A phenylalanine flanked by a valine and a leucine marks a greasy stretch of strand on this target, a thioesterase family protein from Megasphaera. The site also takes in a helix bearing two neighboring phenylalanines and a loop with three glycines in a row. Facing it is a 65-residue minibinder with two helices.

Target sequence: MEGNDKHIKTAHMVLGRDLNHHDTLFAGQGASYLIECGFFAAQGFLDTTDIVFLGLDGFRFWRPVRKGETFALESTLVAAGRTSVAVHVLLTVHDEAAAEAFATFVRVDGGGNATAHGLSLPPLTGAAALLRQRYDRYQEAGR

Starting binder: NEMDERFIRISQIYENMLKTLAKYMKNIRDEDGGDERRYRRAKRAYQNLLEIYKNFIERYEEAKQ

A model of the two together, with the target as the first chain:
Amino acid sequence: MEGNDKHIKTAHMVLGRDLNHHDTLFAGQGASYLIECGFFAAQGFLDTTDIVFLGLDGFRFWRPVRKGETFALESTLVAAGRTSVAVHVLLTVHDEAAAEAFATFVRVDGGGNATAHGLSLPPLTGAAALLRQRYDRYQEAGR
Amino acid sequence: NEMDERFIRISQIYENMLKTLAKYMKNIRDEDGGDERRYRRAKRAYQNLLEIYKNFIERYEEAKQ
Repeated sequence: MEGNDKHIKTAHMVLGRDLNHHDTLFAGQGASYLIECGFFAAQGFLDTTDIVFLGLDGFRFWRPVRKGETFALESTLVAAGRTSVAVHVLLTVHDEAAAEAFATFVRVDGGGNATAHGLSLPPLTGAAALLRQRYDRYQEAGR
Repeated sequence: NEMDERFIRISQIYENMLKTLAKYMKNIRDEDGGDERRYRRAKRAYQNLLEIYKNFIERYEEAKQ
């Protein structure tokens, strides 16, 4: 997984004063980290800052992150349409899933219109293929 | 300091995301025939992103106290 340019992993620690009053990281704060991580990942995958965030699907929250715990964020590119990309983002604590979601972004031009990004995503295998199937179901449900 | 510099950089990212999304929404609305589904999705994303950005600001302000 490491070294795959379609998969990015970062680490964070919830600290007292340095992260300020981040006593416990609950679902709302978890969603913001997931979007932020997905946004940076999408920019990296597309090598551009010209993207718009279009939504978060399939948000799941299993546990809070407590003060002093280290958490990691992982992003996996799971879909690439003509103008859009979708990134699965996973928040882990002690290598256990704490939260996850799928973030969708669209490439835009200088005028703010959707434009083709030119990225081609090879067929996914293993765990990533299962993630893509989940993403596809959320899109079909019309959310 | 490093915390303030990170806040400024990340705030600029959120501001740019909101600005670009608003422009994207306006363009959809200005299209001949308009795409109501695409517009509603973008508007929902804008509202959610704005809420998340407010929470980010609140966390930073709490850290400065």

Every structure and every change in binding described here is computed, not measured. Each variant adds mutations to the running best, which at first is the starting binder.

Suppose p.Lys23Arg/p.Asn27Lys were present: would the design become a poorer binder? Prediction: yes, a far poorer one. Both positions lie on the binder's first helix, facing the glycine loop. Lys23 hydrogen-bonds to the backbone of target Gly110, while Asn27 bonds to the backbones of target Gly111 and Gly112 and to Asn113. The variant cannot be placed reliably on the target. Longer side chains may fit this loop badly, but neither mutation can be blamed alone.

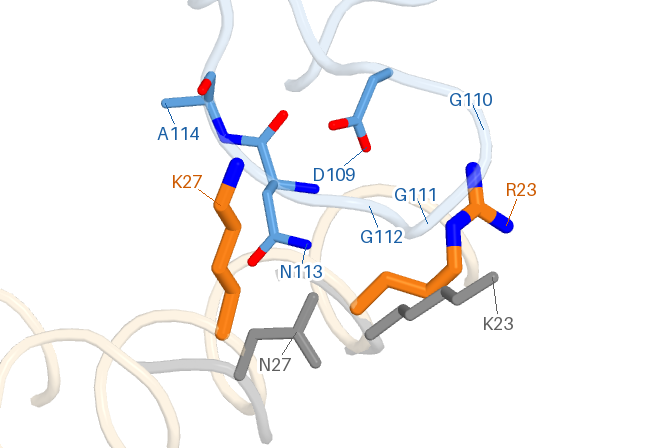
The p.Lys23Arg/p.Asn27Lys mutations on the starting pose near target Gly110 to Asn113, with old side chains gray, new ones orange and target residues blue. In every panel, a dashed line is a polar contact in that particular model; only those that persist from model to model count as bonds in the text.

Is binding impaired by p.Arg59Tyr/p.Gln65Lys? Prediction: no, it is roughly preserved. On the second helix, Arg59 only grazes target Asn20 and Gln29, whereas tyrosine rests against Gln29. Neither residue at the binder's terminal position 65 holds a lasting contact. Binder Tyr14 gains a hydrogen bond to the backbone of target Ser32, but there is no net benefit, and the starting binder stays.

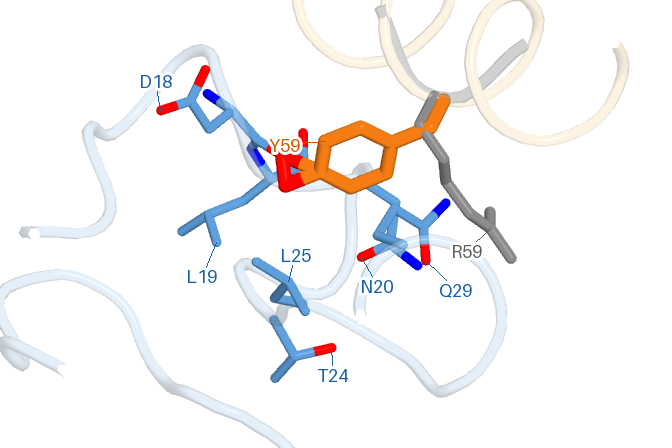
The p.Arg59Tyr mutation near target Asn20 and Gln29.

Plainly put, does p.Tyr24Asp/p.Arg41Ile help or harm binding? Prediction: it harms it badly. Tyr24, on the first helix, covers target Val52 and Leu54, and Arg41, on the second, hydrogen-bonds to that leucine's backbone. No dependable pose emerges for the variant. Aspartate would bring a charge to a greasy surface, and an isoleucine side chain cannot form hydrogen bonds, so either could be responsible.

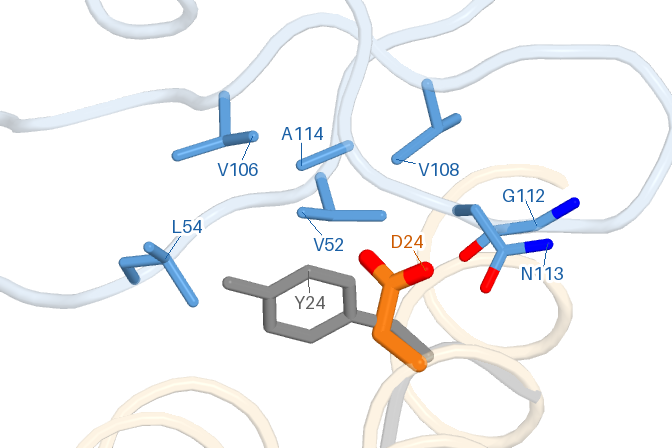
The p.Tyr24Asp mutation on the starting pose, beside target Val52, Leu54 and Val106.

Does p.Ala63Val improve recognition of the target? Prediction: no, recognition is essentially unaffected. Near the end of the second helix, the backbone of Ala63 hydrogen-bonds to target Arg17. Valine gives this up and merely brushes target Asp18 and Leu19, which suggests the bond is dispensable. Alanine stays.

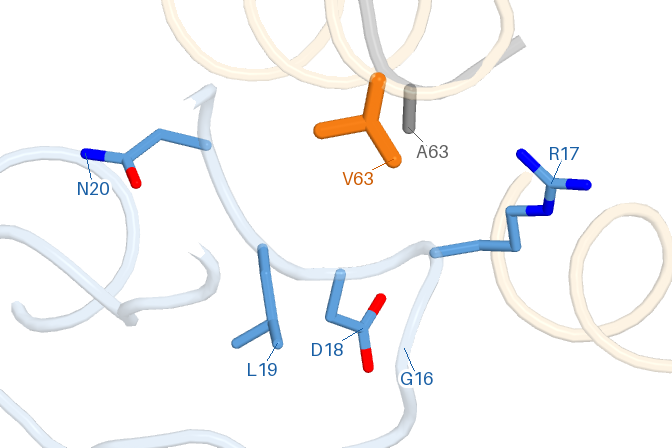
The p.Ala63Val mutation beside target Arg17, Asp18 and Leu19.

Does p.Ala63Leu make the binder less effective? Prediction: yes, less effective. With leucine in place of the alanine that meets target Arg17, the binding arrangement becomes uncertain. Since valine is tolerated, leucine's longer reach may be the problem, though no contacts are available to confirm it.

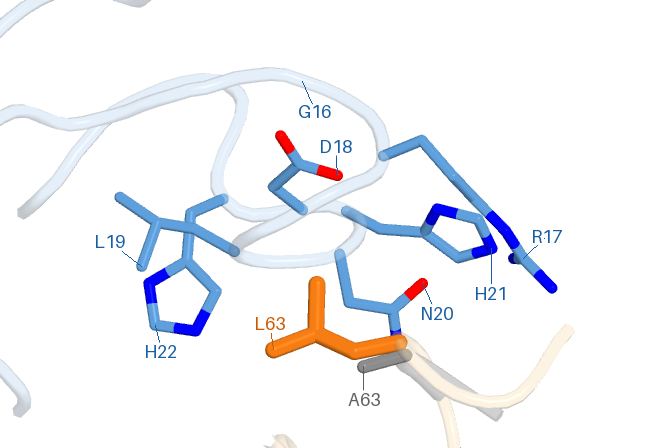
The p.Ala63Leu mutation on the starting pose, near target Gly16 to His22.

Suppose the binder carried p.Phe56Ala: would it bind more poorly? Prediction: no, far better. Neither phenylalanine nor alanine at this second-helix position makes a steady contact with the target, so direct contacts do not explain the gain. Farther away, binder Tyr24 picks up target Val108. Removing a bulky ring may let the helices settle differently against the site. This variant becomes the running best.

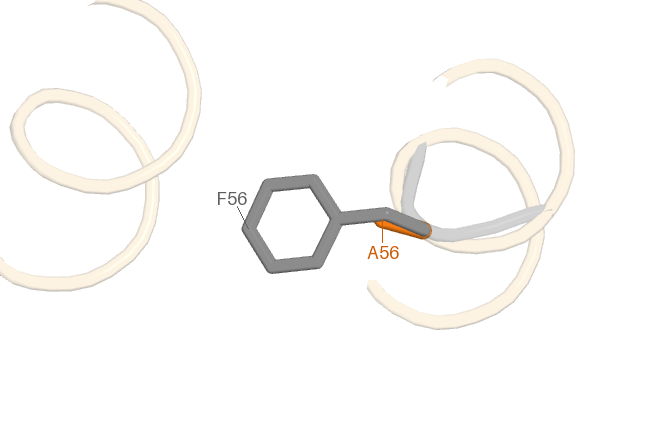
The p.Phe56Ala mutation, with no target residue close enough to draw.

Is binding impaired by p.Asn27His/p.Leu49Phe? Prediction: yes, severely. In the running best, Asn27 holds the target's glycine loop, and Leu49, on the second helix, nestles against target Ile35 and Phe53. The variant has no trustworthy pose. Both mutations put larger rings where smaller side chains already fit, so crowding is plausible at either spot.

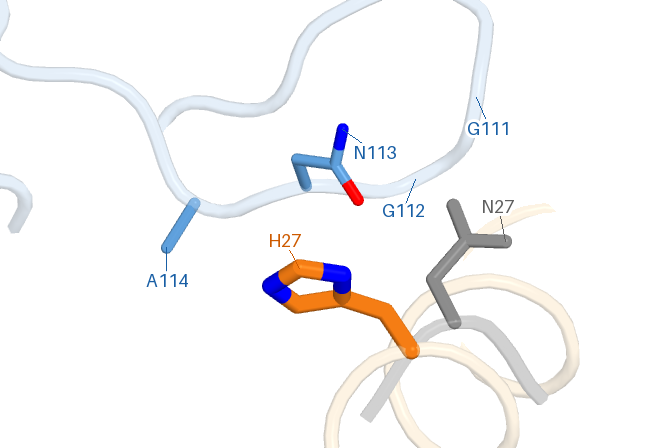
The p.Asn27His mutation beside target Gly111 to Ala114.

Does p.Arg6Ser help binding, or harm it? Prediction: it harms it. Arg6, early in the first helix, hydrogen-bonds to the backbone of target Asp18 and lies against Asp18 and Leu19. Serine keeps no regular contact, probably because it is too short to span the gap.

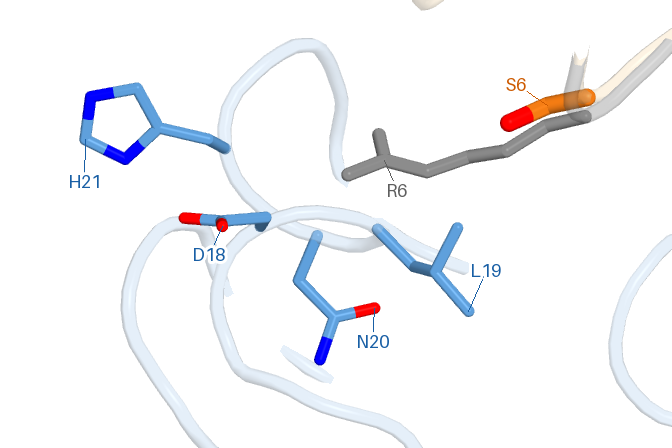
The p.Arg6Ser mutation near target Asp18 and Leu19.

Does p.Ile13Phe/p.Arg59Glu confer better recognition of the target? Prediction: yes, recognition improves. On the first helix, Ile13 touches only target Phe40 in the running best, while phenylalanine spreads over Ile35, Glu36, Phe39 and Phe40. Arg59 simply leans on target Gln29, while glutamate tucks against Phe26, Gly28 and Gln29 and hydrogen-bonds to their backbones. A target helix begins there, and the free backbone NH groups at a helix's start are natural partners for a carboxylate.

Elsewhere, binder Leu21 and Tyr24 gain contact with target Val52 and Val106 respectively, and binder Asn48 bonds to the backbone of target Leu56. Some packing on target Gly112, Phe53 and Ser32 is lost. Both mutations make chemical sense, but their shares cannot be separated. They join p.Phe56Ala in the running best.

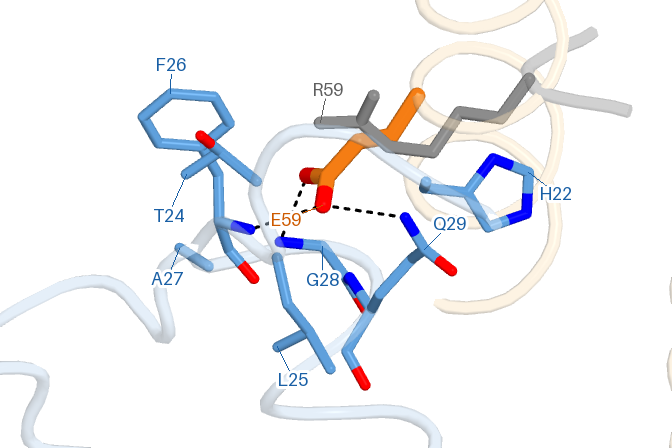
The p.Arg59Glu mutation beside target Phe26, Gly28 and Gln29.

Does p.Glu2Thr/p.Leu21Phe render the binder less effective? Prediction: yes, much less. Both sit on the first helix, where Glu2 hardly reaches target His21 and Leu21 presses on target Val52. The variant finds no convincing placement. A ring may be too bulky against the strand, although the change at binder position 2 could also contribute.

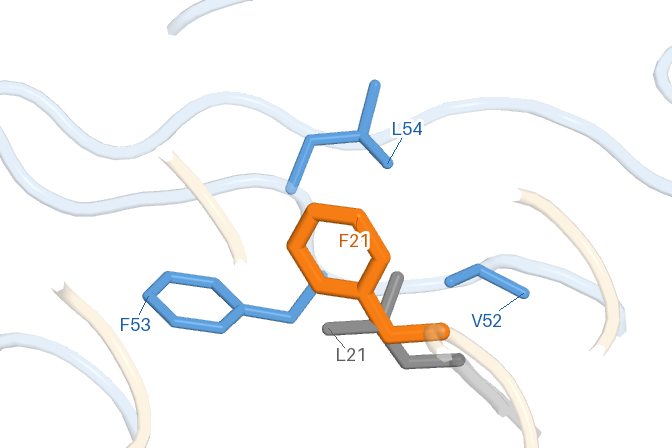
The p.Leu21Phe mutation beside target Val52, Phe53 and Leu54.

Suppose p.Asn27His were the only new mutation: would the design be a poorer binder? Prediction: yes, far poorer. Histidine keeps hydrogen bonds to target Asn113 and the Gly111 backbone, but only rests against Gly112, where asparagine forms a bond. Binder Tyr14 also loses its bond to target Ser32, and binder Tyr24 leaves target Ala114, while binder Ala56 gains a contact with target Gln29. Asparagine's compact amide seems to match the loop in a way the ring cannot.

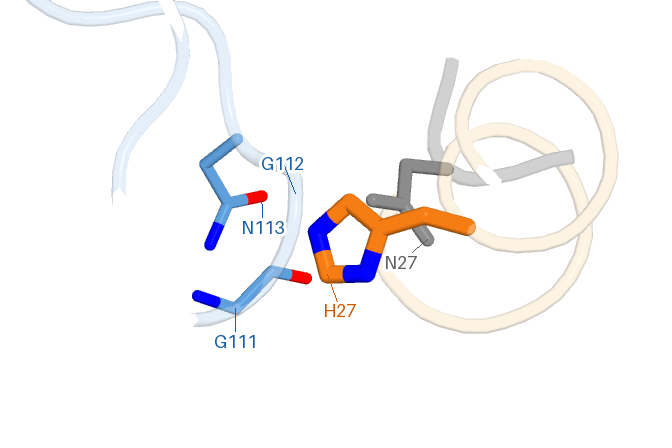
The p.Asn27His mutation with target Gly111, Gly112 and Asn113.

Is binding impaired by p.Arg6Ser in the present running best? Prediction: yes, it is impaired. Arg6 now lies against target Tyr33 and hydrogen-bonds to it. Serine again makes no lasting contact, and binder Glu59 loses its bond to the backbone of target Phe26. Arginine's partner has changed, but its reach appears useful in both settings.

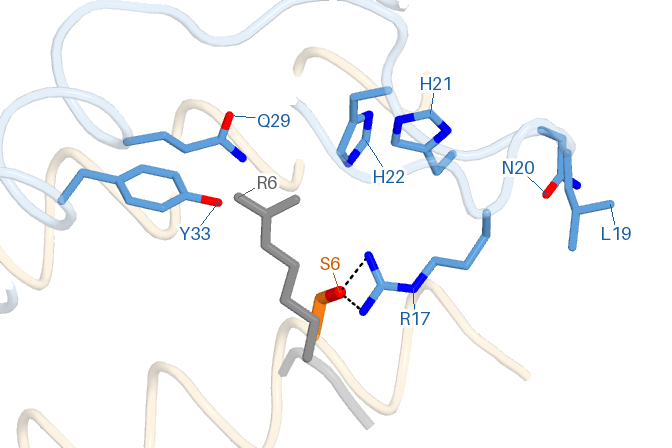
The p.Arg6Ser mutation near target Gln29 and Tyr33.

In plain terms, does p.Asn27Lys help or harm? Prediction: it harms binding greatly. Lysine holds on to target Gly111 but forfeits the hydrogen bonds to Gly112 and Asn113. Binder Tyr14 loses its bond to target Ser32, and binder Met17 comes off target Phe39. New contacts with target His22, Asp23 and Ala27 do not compensate. Asparagine can both donate and accept hydrogen bonds at short range, which a long, flexible amine probably cannot imitate here.

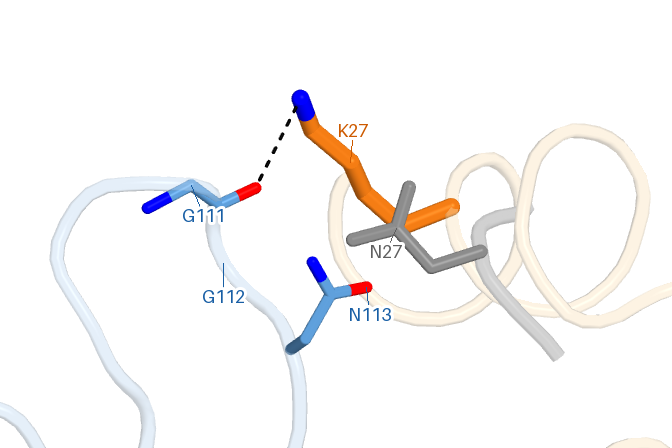
The p.Asn27Lys mutation with target Gly111, Gly112 and Asn113.

Does p.Asn48Gln improve recognition of the target? Prediction: no, it is about the same. From the second helix, either amide hydrogen-bonds to the backbone of target Leu56, and the longer glutamine also packs against it. Binder Met17 and Ala45 gain contact with target Phe53, while binder Glu59 loses its bond to target Phe26. The changes may cancel out, and the running best keeps asparagine.

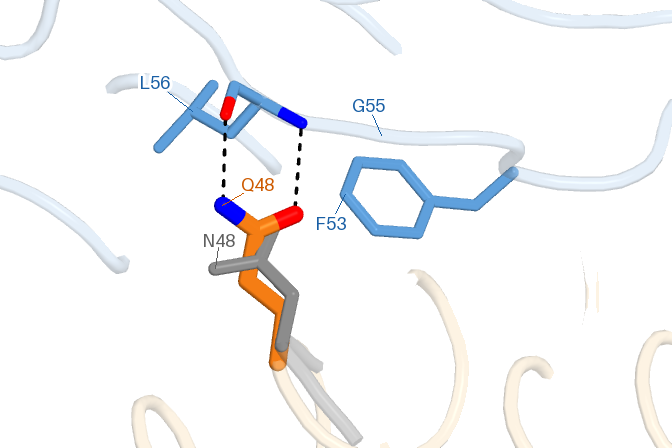
The p.Asn48Gln mutation beside target Phe53, Gly55 and Leu56.

Does p.Arg41Tyr/p.Glu59Ala leave the binder less effective? Prediction: yes, far less. Arg41 now lies on target Leu54 and hydrogen-bonds to Gln139, and tyrosine retains only the bond. Ala59 still touches target Gln29 but makes none of glutamate's backbone bonds. Binder Met17 gains target Phe53. Losing the carboxylate is a likely cost, though this pair does not isolate it.

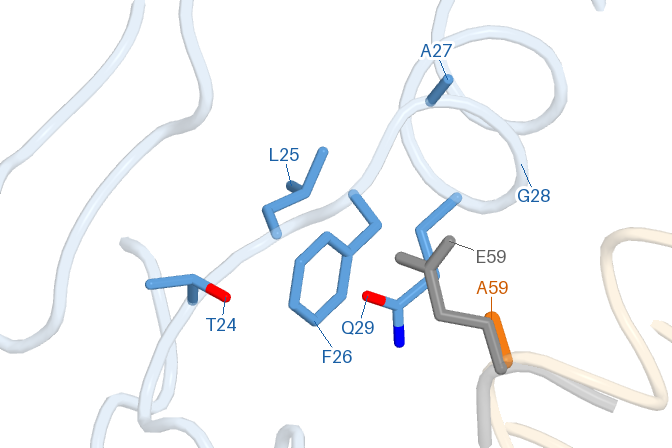
The p.Glu59Ala mutation beside target Phe26, Gly28 and Gln29.

Suppose p.Phe13His/p.Glu59Tyr were present: would binding be poorer? Prediction: yes, much poorer. His13 keeps target Phe39 and Phe40 but lets go of Ile35 and Glu36. Tyr59 rests on target Leu19 and Gln29 without the backbone bonds. The salt bridge from binder Arg9 to target Glu36 also disappears, as do the contacts of binder Asn48 and Ile52 with target Leu56, though binder Thr20 gains target Val52. Tyrosine may match the original arginine yet fall short of glutamate, and polar histidine may suit the greasy helix less well than phenylalanine.

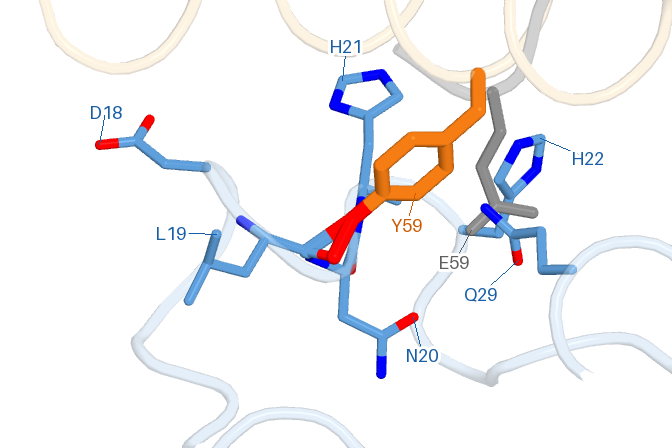
The p.Glu59Tyr mutation near target Leu19 and Gln29.

Is binding impaired by p.Arg41Asn/p.Glu59Lys? Prediction: yes, heavily. The shorter Asn41 loses touch with target Leu54 and Gln139, and Lys59 only skims target Thr24 and Gln29. Binder Asn48 also loses its bond to target Leu56. A positive charge should be a poor partner for the start of a helix, but both positions shed contacts, so the blame may be shared.

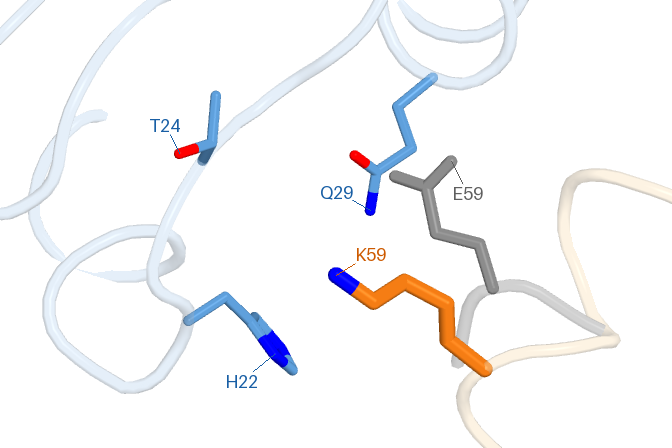
The p.Glu59Lys mutation near target His22, Thr24 and Gln29.

The best design overall carries p.Ile13Phe/p.Phe56Ala/p.Arg59Glu. It is predicted to bind far better than the starting binder, and its interface is modelled with confidence.

Final binder: NEMDERFIRISQFYENMLKTLAKYMKNIRDEDGGDERRYRRAKRAYQNLLEIYKNAIEEYEEAKQ

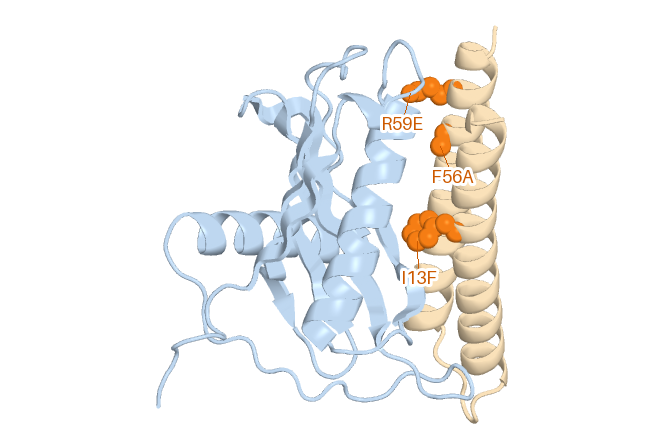
The whole final complex, with the target pale blue, the binder pale orange and the side chains that differ from the start as orange spheres.

The predictions favor a binder with a hydrophobic middle and well-fitted polar groups toward either end. In the middle, binder Phe13 and Met17 cover the target helix around Ile35 and Phe39, while binder Leu21, Tyr24, Ala45, Leu49 and Ile52 line the target strand from Val52 to Leu56. Either asparagine or glutamine at binder position 48 can bond to that strand's backbone.

Single mutations give the clearest preferences in the binder: asparagine at 27 for the target's glycine loop, a long arginine over serine at 6, and a small alanine over phenylalanine at 56. Paired mutations suggest, less certainly, a hydrophobic ring at 13, glutamate at 59 for the backbone around target Gly28, and arginine at 41 to reach target Leu54 and Gln139.

The predictions disfavor histidine or lysine at binder position 27 and leucine at 63. On paired evidence alone, they also caution against phenylalanine at 21 or 49, aspartate at 24, and giving up the carboxylate at 59.